Interviewer: The target is arsenate reductase, and the binder is a nanobody. The site spans target helices, a stretch of strand and several loops.

The target sequence is: MGRFFCQHAGMTGPQIQIFGTKKSTATRAAERFFKERGVKVHFVDVSAKPMSKGELTRFVQKFGVNALLDTEGKAYERANLAYLRTTEDSVVAKMLDDPALLRLPLVRGGKVLSVGEDQEAWGKMLE

The starting nanobody is: QVQLVESGGGMVQPGGSLRLSCAASGFTFSYYEMSWVRRAPGKGPEWVSTITIKGGVTSYADSVKGRFTISRDNAKNTLYLQMNSLKPEDTALYYCATGTPNIPGGFQHWGQGTQVTVSS

Structure prediction before any mutation:
């Protein structure tokens, strides 16, 4: 009368999406983190295909546009966002158009979202 | 809930120094650029300084360049402002805030402020 309860978070568990680029060190860190733990990820190369507005808006709603901008990057400097009178919609449009503006990776695991390199958040996605 | 708590203000003579601290809690501090903003008596808010998420880039209002230094310690969720060569014109209530000037959303969260008074 022995029975194995196999409760896999991974049988129908959270889909891990990683939005990033192959050249991003932080994106590679995210891919490695999940791979080392046997978790499959859906990698979206944002340099090959832009995020949809709906996908990006999920992160904007949680964190605001400020948290999503790579303000130390060259794309941010060239965009002159600090000197332009802009709206949230305009900034979102620029992010969709030029993903080098984003703090990559953007990672989603179920209801948990993260920005940039954040191993603590990635761990929470697996709980 | 988001909290920002400033400290380190006080009364000093012209030419003196103070170091302000801002303790953050209730949000992921390392996701946000941080700013110092001040409000002098009878005046509106004036941006003082901003620091990027990792601290690699800092910027300052012209009136404080060379005298003030912003820094942060993400492990301690703390923002700092070292103020040297203080002048009577620096008398103000100093707030730490999340965000930067001119980015949509502006400064979304503020502390209660810490008073700096420079007089003889």
């Amino acid at each position: 009368m022995g029975r194995f309860f196999c409760q896999h978070a991974g049988m129908t568990g959270p889909q891990i999406q990683i939005f990033g680029t192959k050249k991003s060190t932080a994106t590679r860190a995210a891919e490695r983190f999940f791979k080392e733990r046997g978790v499959k990820v859906h990698f979206v190369d944002v340099s090959a295909k832009p995020m949809s507005k709906g996908e990006l808006t999920r992160f904007v709603q949680k964190f605001g546009v400020n948290a999503l901008l790579d303000t130390e990057g060259k794309a941010y400097e060239r965009a002159n966002l600090a000197y332009l009178r802009t709206t949230e919609d305009s900034v979102v449009a620029k992010m969709l158009d030029d993903p080098a503006l984003l703090r990559l990776p953007l990672v989603r695991g179920g209801k948990v979202l993260s920005v940039g390199e954040d191993q603590e958040a990635w761990g929470k996605m697996l709980e | 809930q988001v909290q920002l708590v400033e400290s380190g203000g006080g009364m000093v003579q012209p030419g003196g120094s103070l170091r302000l601290s801002c303790a953050a809690s209730g949000f992921t501090f390392s996701y946000y650029e941080m700013s110092w903003v001040r409000r002098a008596p009878g005046k509106g808010p004036e941006w003082v300084s901003t620091i990027t998420i990792k601290g690699g880039v800092t910027s300052y209002a012209d009136s404080v360049k060379g005298r003030f230094t912003i820094s942060r310690d993400n492990a301690k969720n703390t923002l700092y402002l070292q103020m040297n060569s203080l002048k009577p014109e620096d008398t103000a209530l100093y707030y730490c805030a999340t965000g930067t000037p001119n980015i949509p959303g502006g400064f979304q969260h503020w502390g209660q402020g810490t008073q700096v008074t420079v007089s003889s």

How do the two meet?

Designer: All structures and outcomes here are computed, not measured. Numbering runs sequentially along each chain, without an antibody scheme.

In the binder's CDR1 loop, Tyr31 lies against target Phe63, Val115 and Asp118, Tyr32 against target Ala67, and Glu33 against target Thr71. In CDR2, Thr52 meets target Glu72, and Ile53 meets target Arg103. In CDR3, Asn102, Ile103 and Pro104 cover a target patch that includes Asn66, Leu69, Ala82 and Val91.

Interviewer: Each step is compared with the running best, initially the starting design. With p.Tyr31Gln, would you predict a stronger or weaker binder?

Designer: Far weaker. Besides packing on target Phe63, Val115 and Asp118, binder Tyr31 hydrogen-bonds to Asp118 and the Val115 backbone. The glutamine variant has no reliable pose. Glutamine can form hydrogen bonds, but probably cannot replace the ring's broad surface and reach.

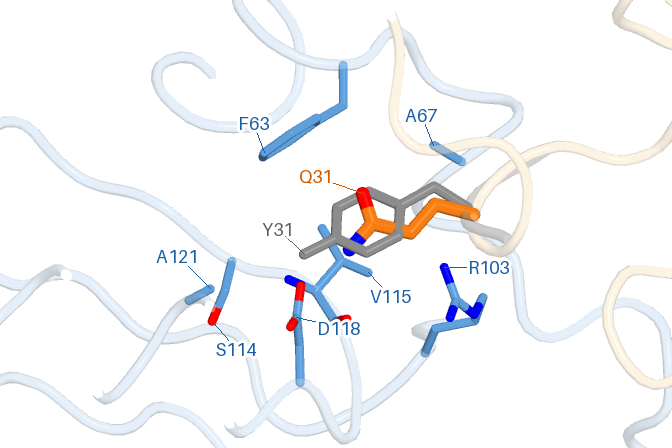
The p.Tyr31Gln variant overlaid on the earlier pose, with the old side chain gray, the new one orange, and target residues, including Phe63, Val115 and Asp118, blue. The close-ups each come from a single predicted structure, whose polar contacts are dashed; the description keeps to bonds found in a majority of the models.

Interviewer: What is the expected binding outcome of p.Ser30Asp/p.Ile103Phe?

Designer: Probably greatly diminished binding. Binder Ser30 only grazes target Arg103, while binder Ile103 rests against target Asn66, Leu69 and Leu81. The variant cannot be placed with confidence, and this step cannot separate the added charge from the added bulk.

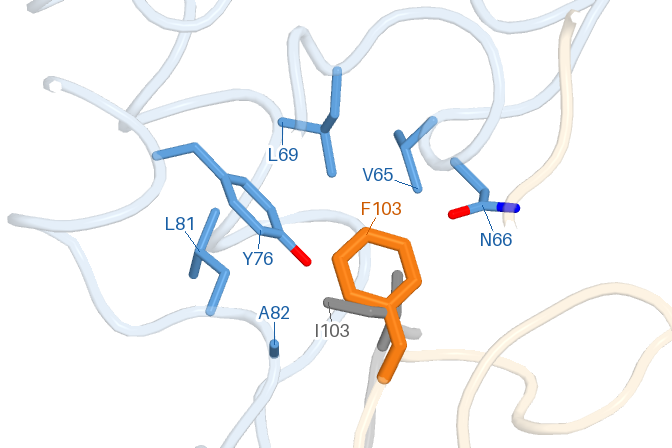
The p.Ile103Phe swap near target Asn66, Leu69 and Leu81.

Interviewer: I need a binder at least as good as the running best. Does p.Gly56Arg/p.Val57Thr clear that bar?

Designer: Yes, and it is predicted to surpass it. In CDR2, Val57 hardly reaches target Glu72, whereas the similarly shaped threonine hydrogen-bonds to it. Binder position 56 stays marginal to Glu72 even as arginine, and binder Tyr32 gains packing on target Phe63. A hydroxyl and a nearby positive charge could both suit the acidic glutamate, so neither swap gets sole credit. Both carry forward in the new running best.

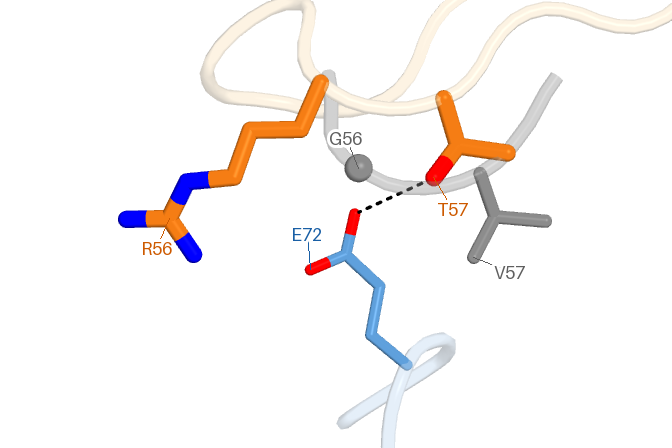
The p.Gly56Arg/p.Val57Thr swaps beside target Glu72.

Interviewer: Tell me if p.Ile103Phe alone compromises binding.

Designer: Yes, predicted binding is compromised. In the running best, binder Ile103 contacts target Asn66, Leu69 and Tyr76. Phenylalanine trades Tyr76 for target Val65. Binder Asn102 also loses its hydrogen bond to the target Ala82 backbone, and binder Pro104 leaves target Glu88, suggesting that the larger ring displaces its loop neighbours.

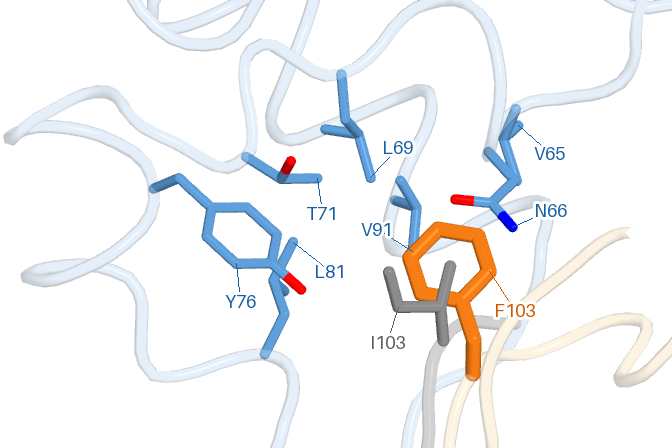
The p.Ile103Phe swap among target Val65, Asn66, Leu69 and Tyr76.

Interviewer: Would you call p.Pro104Tyr a stronger or weaker binder?

Designer: Much weaker, by prediction. Binder Pro104 nestles against target Thr86, Thr87, Glu88 and Val91, and no dependable pose emerges with tyrosine. Proline is compact and restricts the backbone, so the swap may both crowd the patch and reshape CDR3.

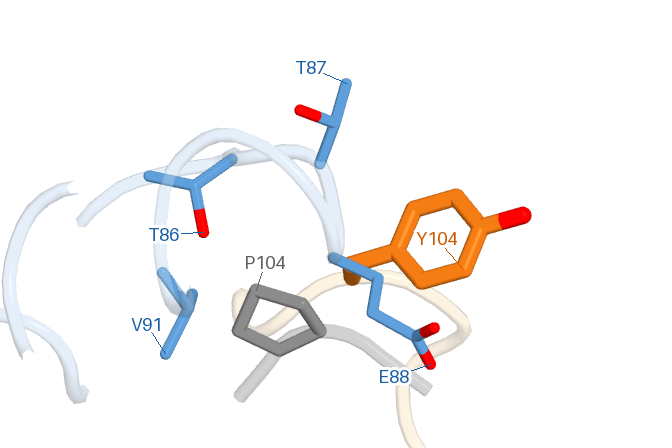
The p.Pro104Tyr swap near target Thr86, Thr87, Glu88 and Val91.

Interviewer: What outcome do you expect from p.Tyr31Asn?

Designer: A large predicted drop in binding. Binder Tyr31 now has its original contacts plus packing on target Ser114 and a hydrogen bond from its own backbone to target Arg103. With asparagine, the complex is uncertain. The short amide probably cannot span from target Phe63 to Asp118.

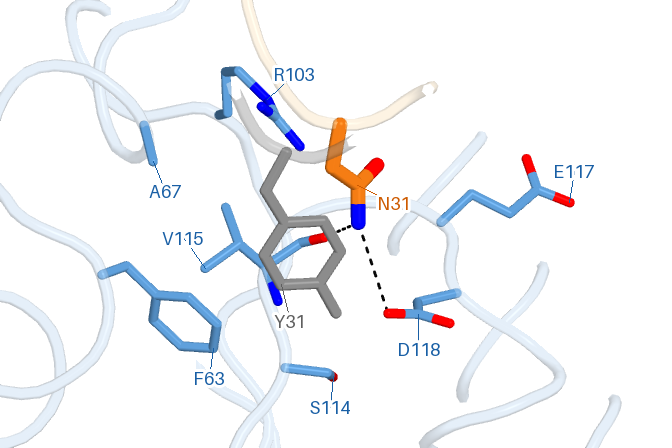
The p.Tyr31Asn swap among target Phe63, Arg103, Val115 and Asp118.

Interviewer: Does p.Glu33Tyr/p.Arg56His at least match the running best?

Designer: No, it is predicted to fall far short. Binder Glu33 lies against target Thr71 and hydrogen-bonds to it, while binder Arg56 just brushes target Glu72. The variant has no trustworthy pose. Disturbing the Thr71 contact is a plausible cause, but the histidine may also contribute.

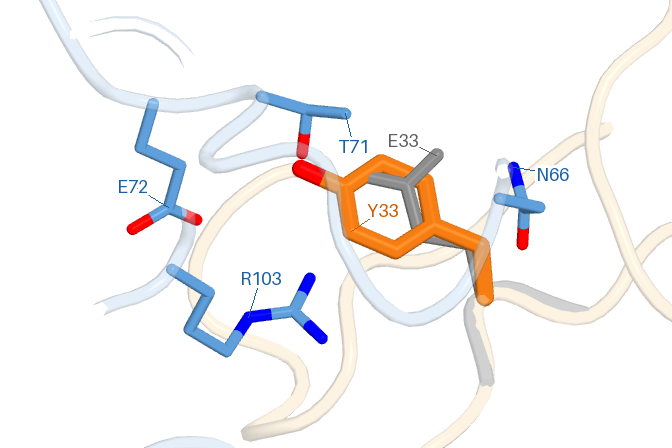
The p.Glu33Tyr swap overlaid on the earlier pose, near target Thr71 and Glu72.

Interviewer: Does p.Pro104Phe compromise binding?

Designer: Yes, severely, in the prediction. Proline's fit against target Thr86, Thr87, Glu88 and Val91 gives way to an unresolved interface. Since phenylalanine fares like tyrosine, the likely trouble is aromatic bulk or the loss of proline, rather than tyrosine's hydroxyl.

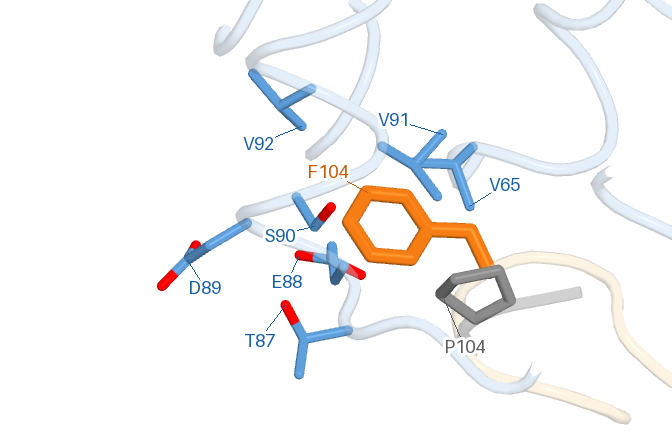
The p.Pro104Phe swap overlaid on the earlier pose, near target Thr87, Glu88 and Val91.

Interviewer: If p.Gly99Tyr/p.Thr100Ile were made, would the binder be stronger or weaker?

Designer: Far weaker, as modelled. Both original CDR3 residues only skim target Asn66, so their contacts do not explain why the variant lacks a convincing pose. Extra bulk might distort the loop, but neither swap is isolated.

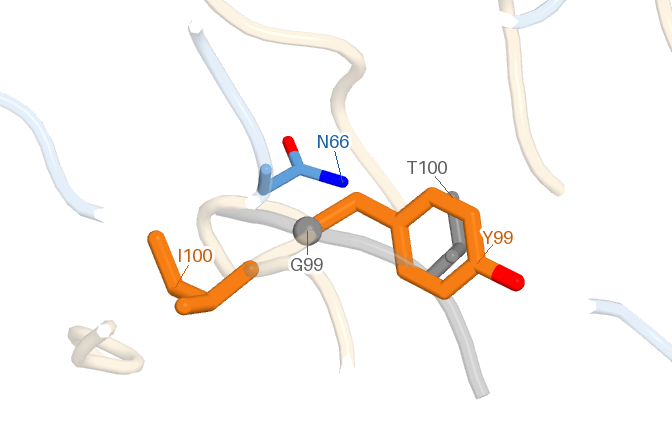
The p.Gly99Tyr/p.Thr100Ile swaps overlaid on the earlier pose, beside target Asn66.

Interviewer: What is the expected effect of p.Tyr31Asn/p.Thr57Ser?

Designer: Probably much poorer binding, with no settled pose. The swaps remove the binder's ring from target Phe63 and Val115 and alter its hydrogen-bond partner for target Glu72. Serine keeps a hydroxyl, and p.Tyr31Asn is already very damaging alone, so that swap could account for the result.

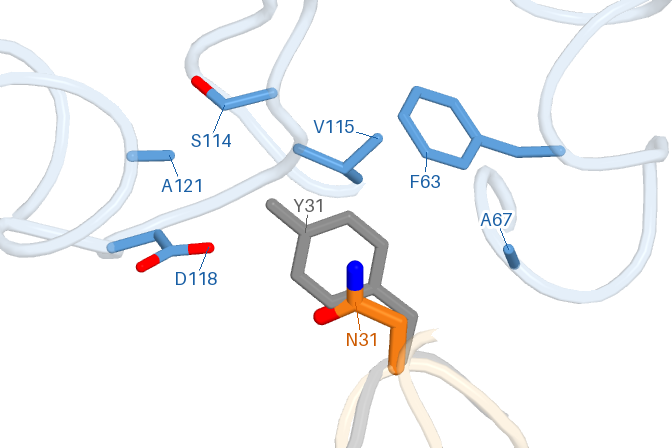
The p.Tyr31Asn swap overlaid on the earlier pose, near target Phe63, Val115 and Asp118.

Interviewer: Does p.Tyr31Asp/p.Thr57Ser clear the bar set by the running best?

Designer: No, its predicted binding falls far below it. The same contacts are at stake, and again the nanobody cannot be reliably placed. Aspartate lacks the ring and would bring a negative charge near target Asp118. Repulsion is plausible, though the serine's share remains unknown.

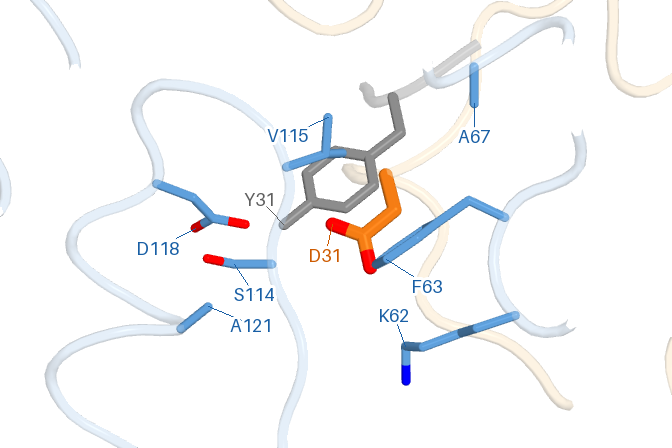
The p.Tyr31Asp swap near target Phe63, Val115 and Asp118.

Interviewer: Tell me whether p.Thr100Leu harms binding.

Designer: No, predicted binding is intact and about the same. Binder Thr100 has only glancing contact with target Asn66, and leucine adds equally faint contact with target Thr71 and Tyr76. There seems to be room for it, but little useful packing. The running best keeps threonine.

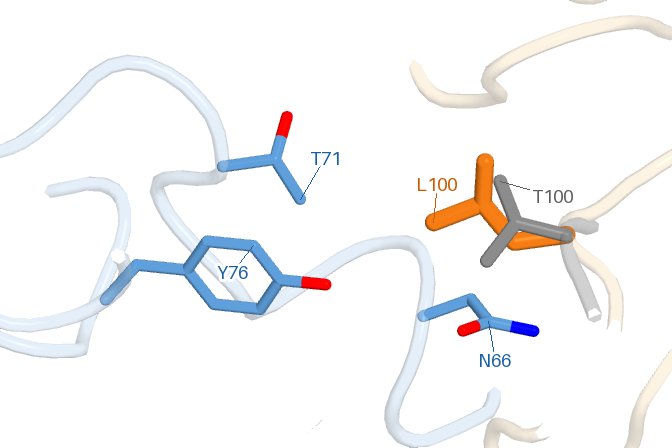
The p.Thr100Leu swap near target Asn66, Thr71 and Tyr76.

Interviewer: Would p.Glu33Ser give a stronger or weaker binder?

Designer: A weaker one, the prediction says. Binder Glu33 both hydrogen-bonds to and packs against target Thr71, which serine scarcely reaches. Binder Tyr32 also loses its packing on target Phe63. Being polar is apparently not enough when the side chain is this short.

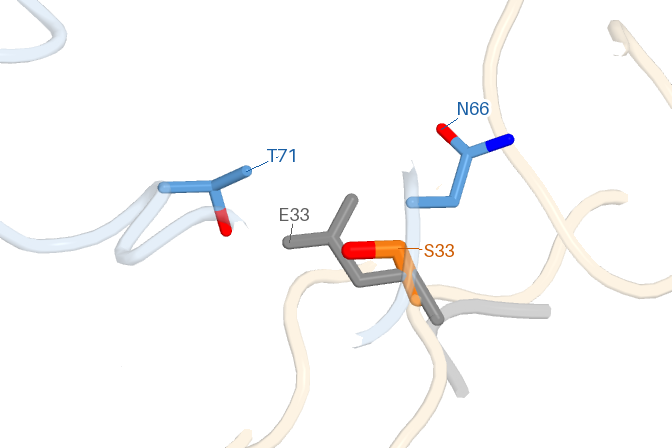
The p.Glu33Ser swap near target Asn66 and Thr71.

Interviewer: What binding outcome is expected for p.Tyr31Leu?

Designer: Probably sharply diminished binding, and no credible pose appears. Leucine could offer hydrophobic surface to target Phe63 and Val115, but it has neither a flat ring nor a hydroxyl for target Asp118 and the Val115 backbone. Hydrophobicity alone seems insufficient.

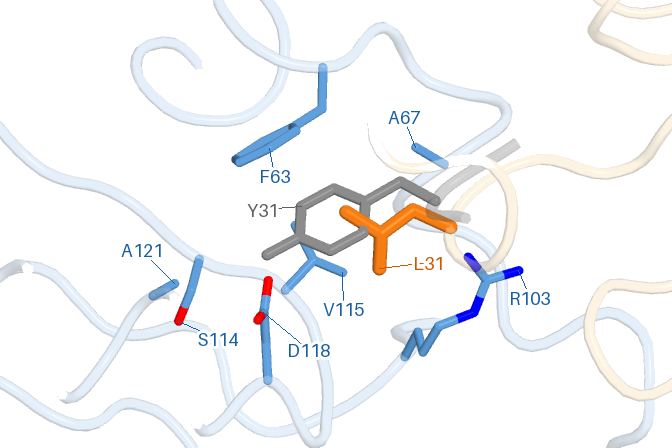
The p.Tyr31Leu swap among target Phe63, Ser114, Val115 and Asp118.

Interviewer: Is p.Thr100Gly at least as good as the running best?

Designer: Yes, and it surpasses it by a wide predicted margin. Threonine only brushes target Asn66, and glycine makes no consistent target contact, so the gains lie elsewhere. The backbone of binder Asn102 now hydrogen-bonds to target Tyr76. Binder Pro104 gains a backbone hydrogen bond to target Asn66 and packing on target Leu69.

In exchange, binder Tyr32 loses packing on target Phe63, binder Thr52 its hydrogen bond to target Glu72, and binder Asn102 its bond to the target Ala82 backbone. Since leucine here changes little, I infer that glycine's backbone freedom lets CDR3 settle differently. This becomes the running best.

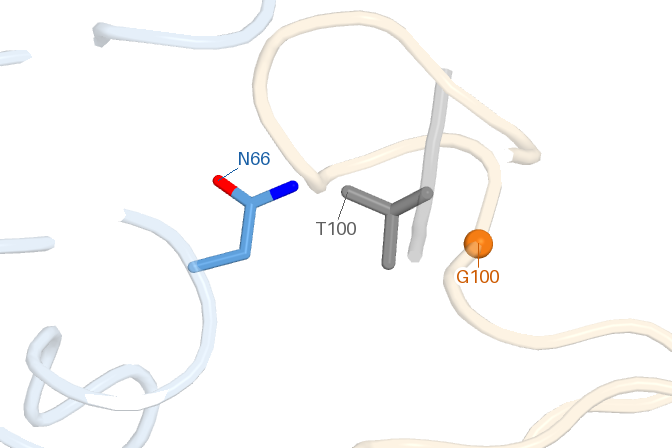
The p.Thr100Gly swap beside target Asn66.

Interviewer: Tell me if p.Tyr31Ala/p.Tyr32Leu compromises binding.

Designer: Yes, computed binding suffers greatly, leaving no clear pose. Alanine strips away nearly all of binder Tyr31's side chain. Binder Tyr32, which leans on target Ala67 and hydrogen-bonds to the target Phe63 backbone, loses its ring and hydroxyl too. Their separate costs cannot be read from this step.

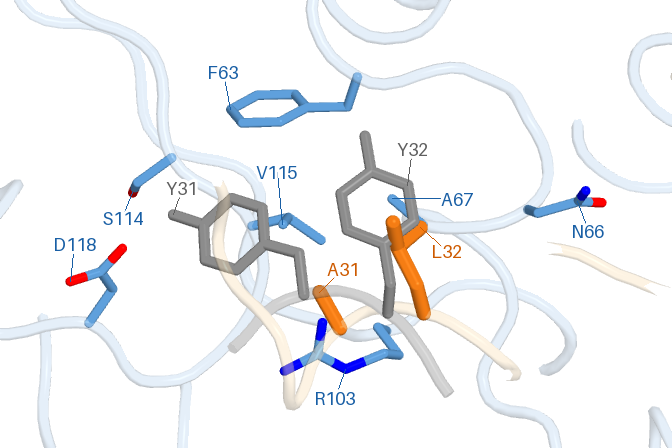
The p.Tyr31Ala/p.Tyr32Leu swaps near target Phe63, Ala67, Val115 and Asp118.

Interviewer: With p.Tyr31Glu, would you call the result stronger or weaker?

Designer: Far weaker in the prediction, with no secure placement. Glutamate reaches farther than aspartate, but its charged end cannot donate hydrogen bonds to target Asp118 or the Val115 backbone as a hydroxyl can. It also lacks the ring and may repel Asp118.

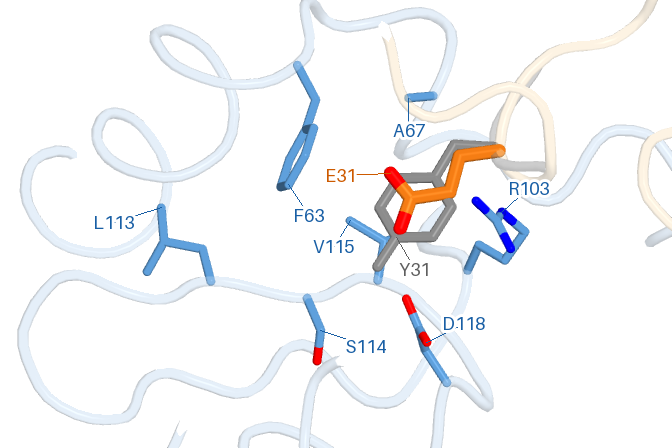
The p.Tyr31Glu swap overlaid on the earlier pose, near target Phe63, Val115 and Asp118.

Interviewer: What is the expected outcome of p.Tyr31Asn/p.Tyr32Val?

Designer: Probably a large loss of binding. The binder's paired tyrosines cover target Phe63, Ala67, Ser114, Val115 and Asp118, and without them the pose is undetermined. Asparagine at 31 is damaging alone in an earlier step, so this says little about valine at 32.

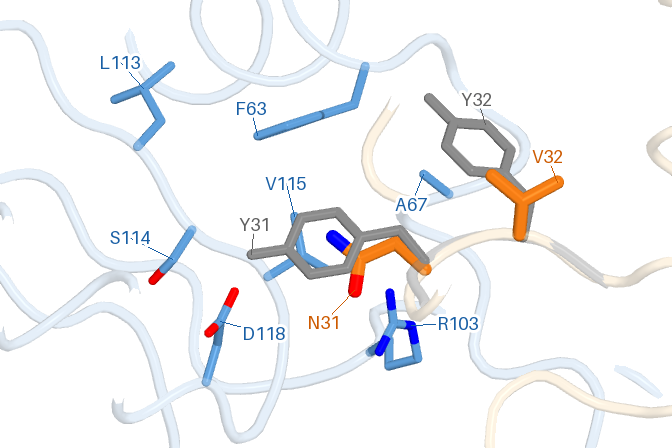
The p.Tyr31Asn/p.Tyr32Val swaps overlaid on the earlier pose, near target Phe63, Ala67 and Asp118.

Interviewer: Which design is best overall?

Designer: The one carrying p.Gly56Arg/p.Val57Thr/p.Thr100Gly. It is predicted to bind far better than the start, with moderate confidence in its modelled interface.

Its sequence is: QVQLVESGGGMVQPGGSLRLSCAASGFTFSYYEMSWVRRAPGKGPEWVSTITIKGRTTSYADSVKGRFTISRDNAKNTLYLQMNSLKPEDTALYYCATGGPNIPGGFQHWGQGTQVTVSS

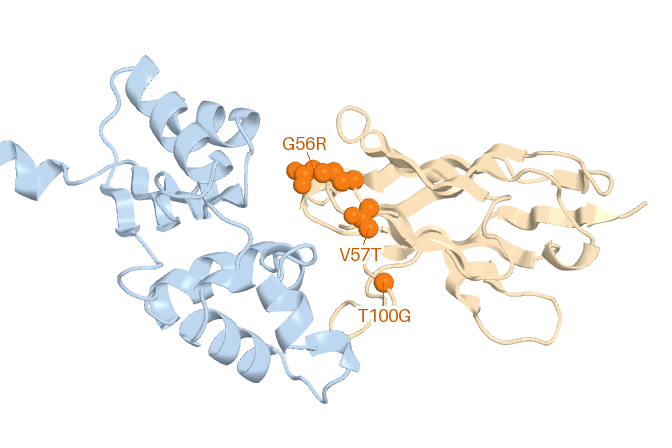
The whole final complex, with the target pale blue, the binder pale orange, and side chains that differ from the start as orange spheres.

Interviewer: What does this target want from a binder?

Designer: In CDR1, the predictions favor tyrosine at 31, combining a ring against target Phe63 and the strand with hydrogen bonds to target Asp118 and the Val115 backbone. They favor keeping Glu33 for target Thr71. Binder Tyr32 supports this patch, though it is never swapped alone.

In CDR2, they favor Arg56 with Thr57, whose hydroxyl suits target Glu72, while binder Thr52 and Ile53 supply packing. In CDR3, they favor glycine at 100, isoleucine over phenylalanine at 103, and proline at 104, with the backbone at 102 and 104 bonding to target Tyr76 and Asn66.

They argue against amide, acidic or aliphatic replacements at binder position 31, a short serine at 33, and aromatic bulk at 103 or 104.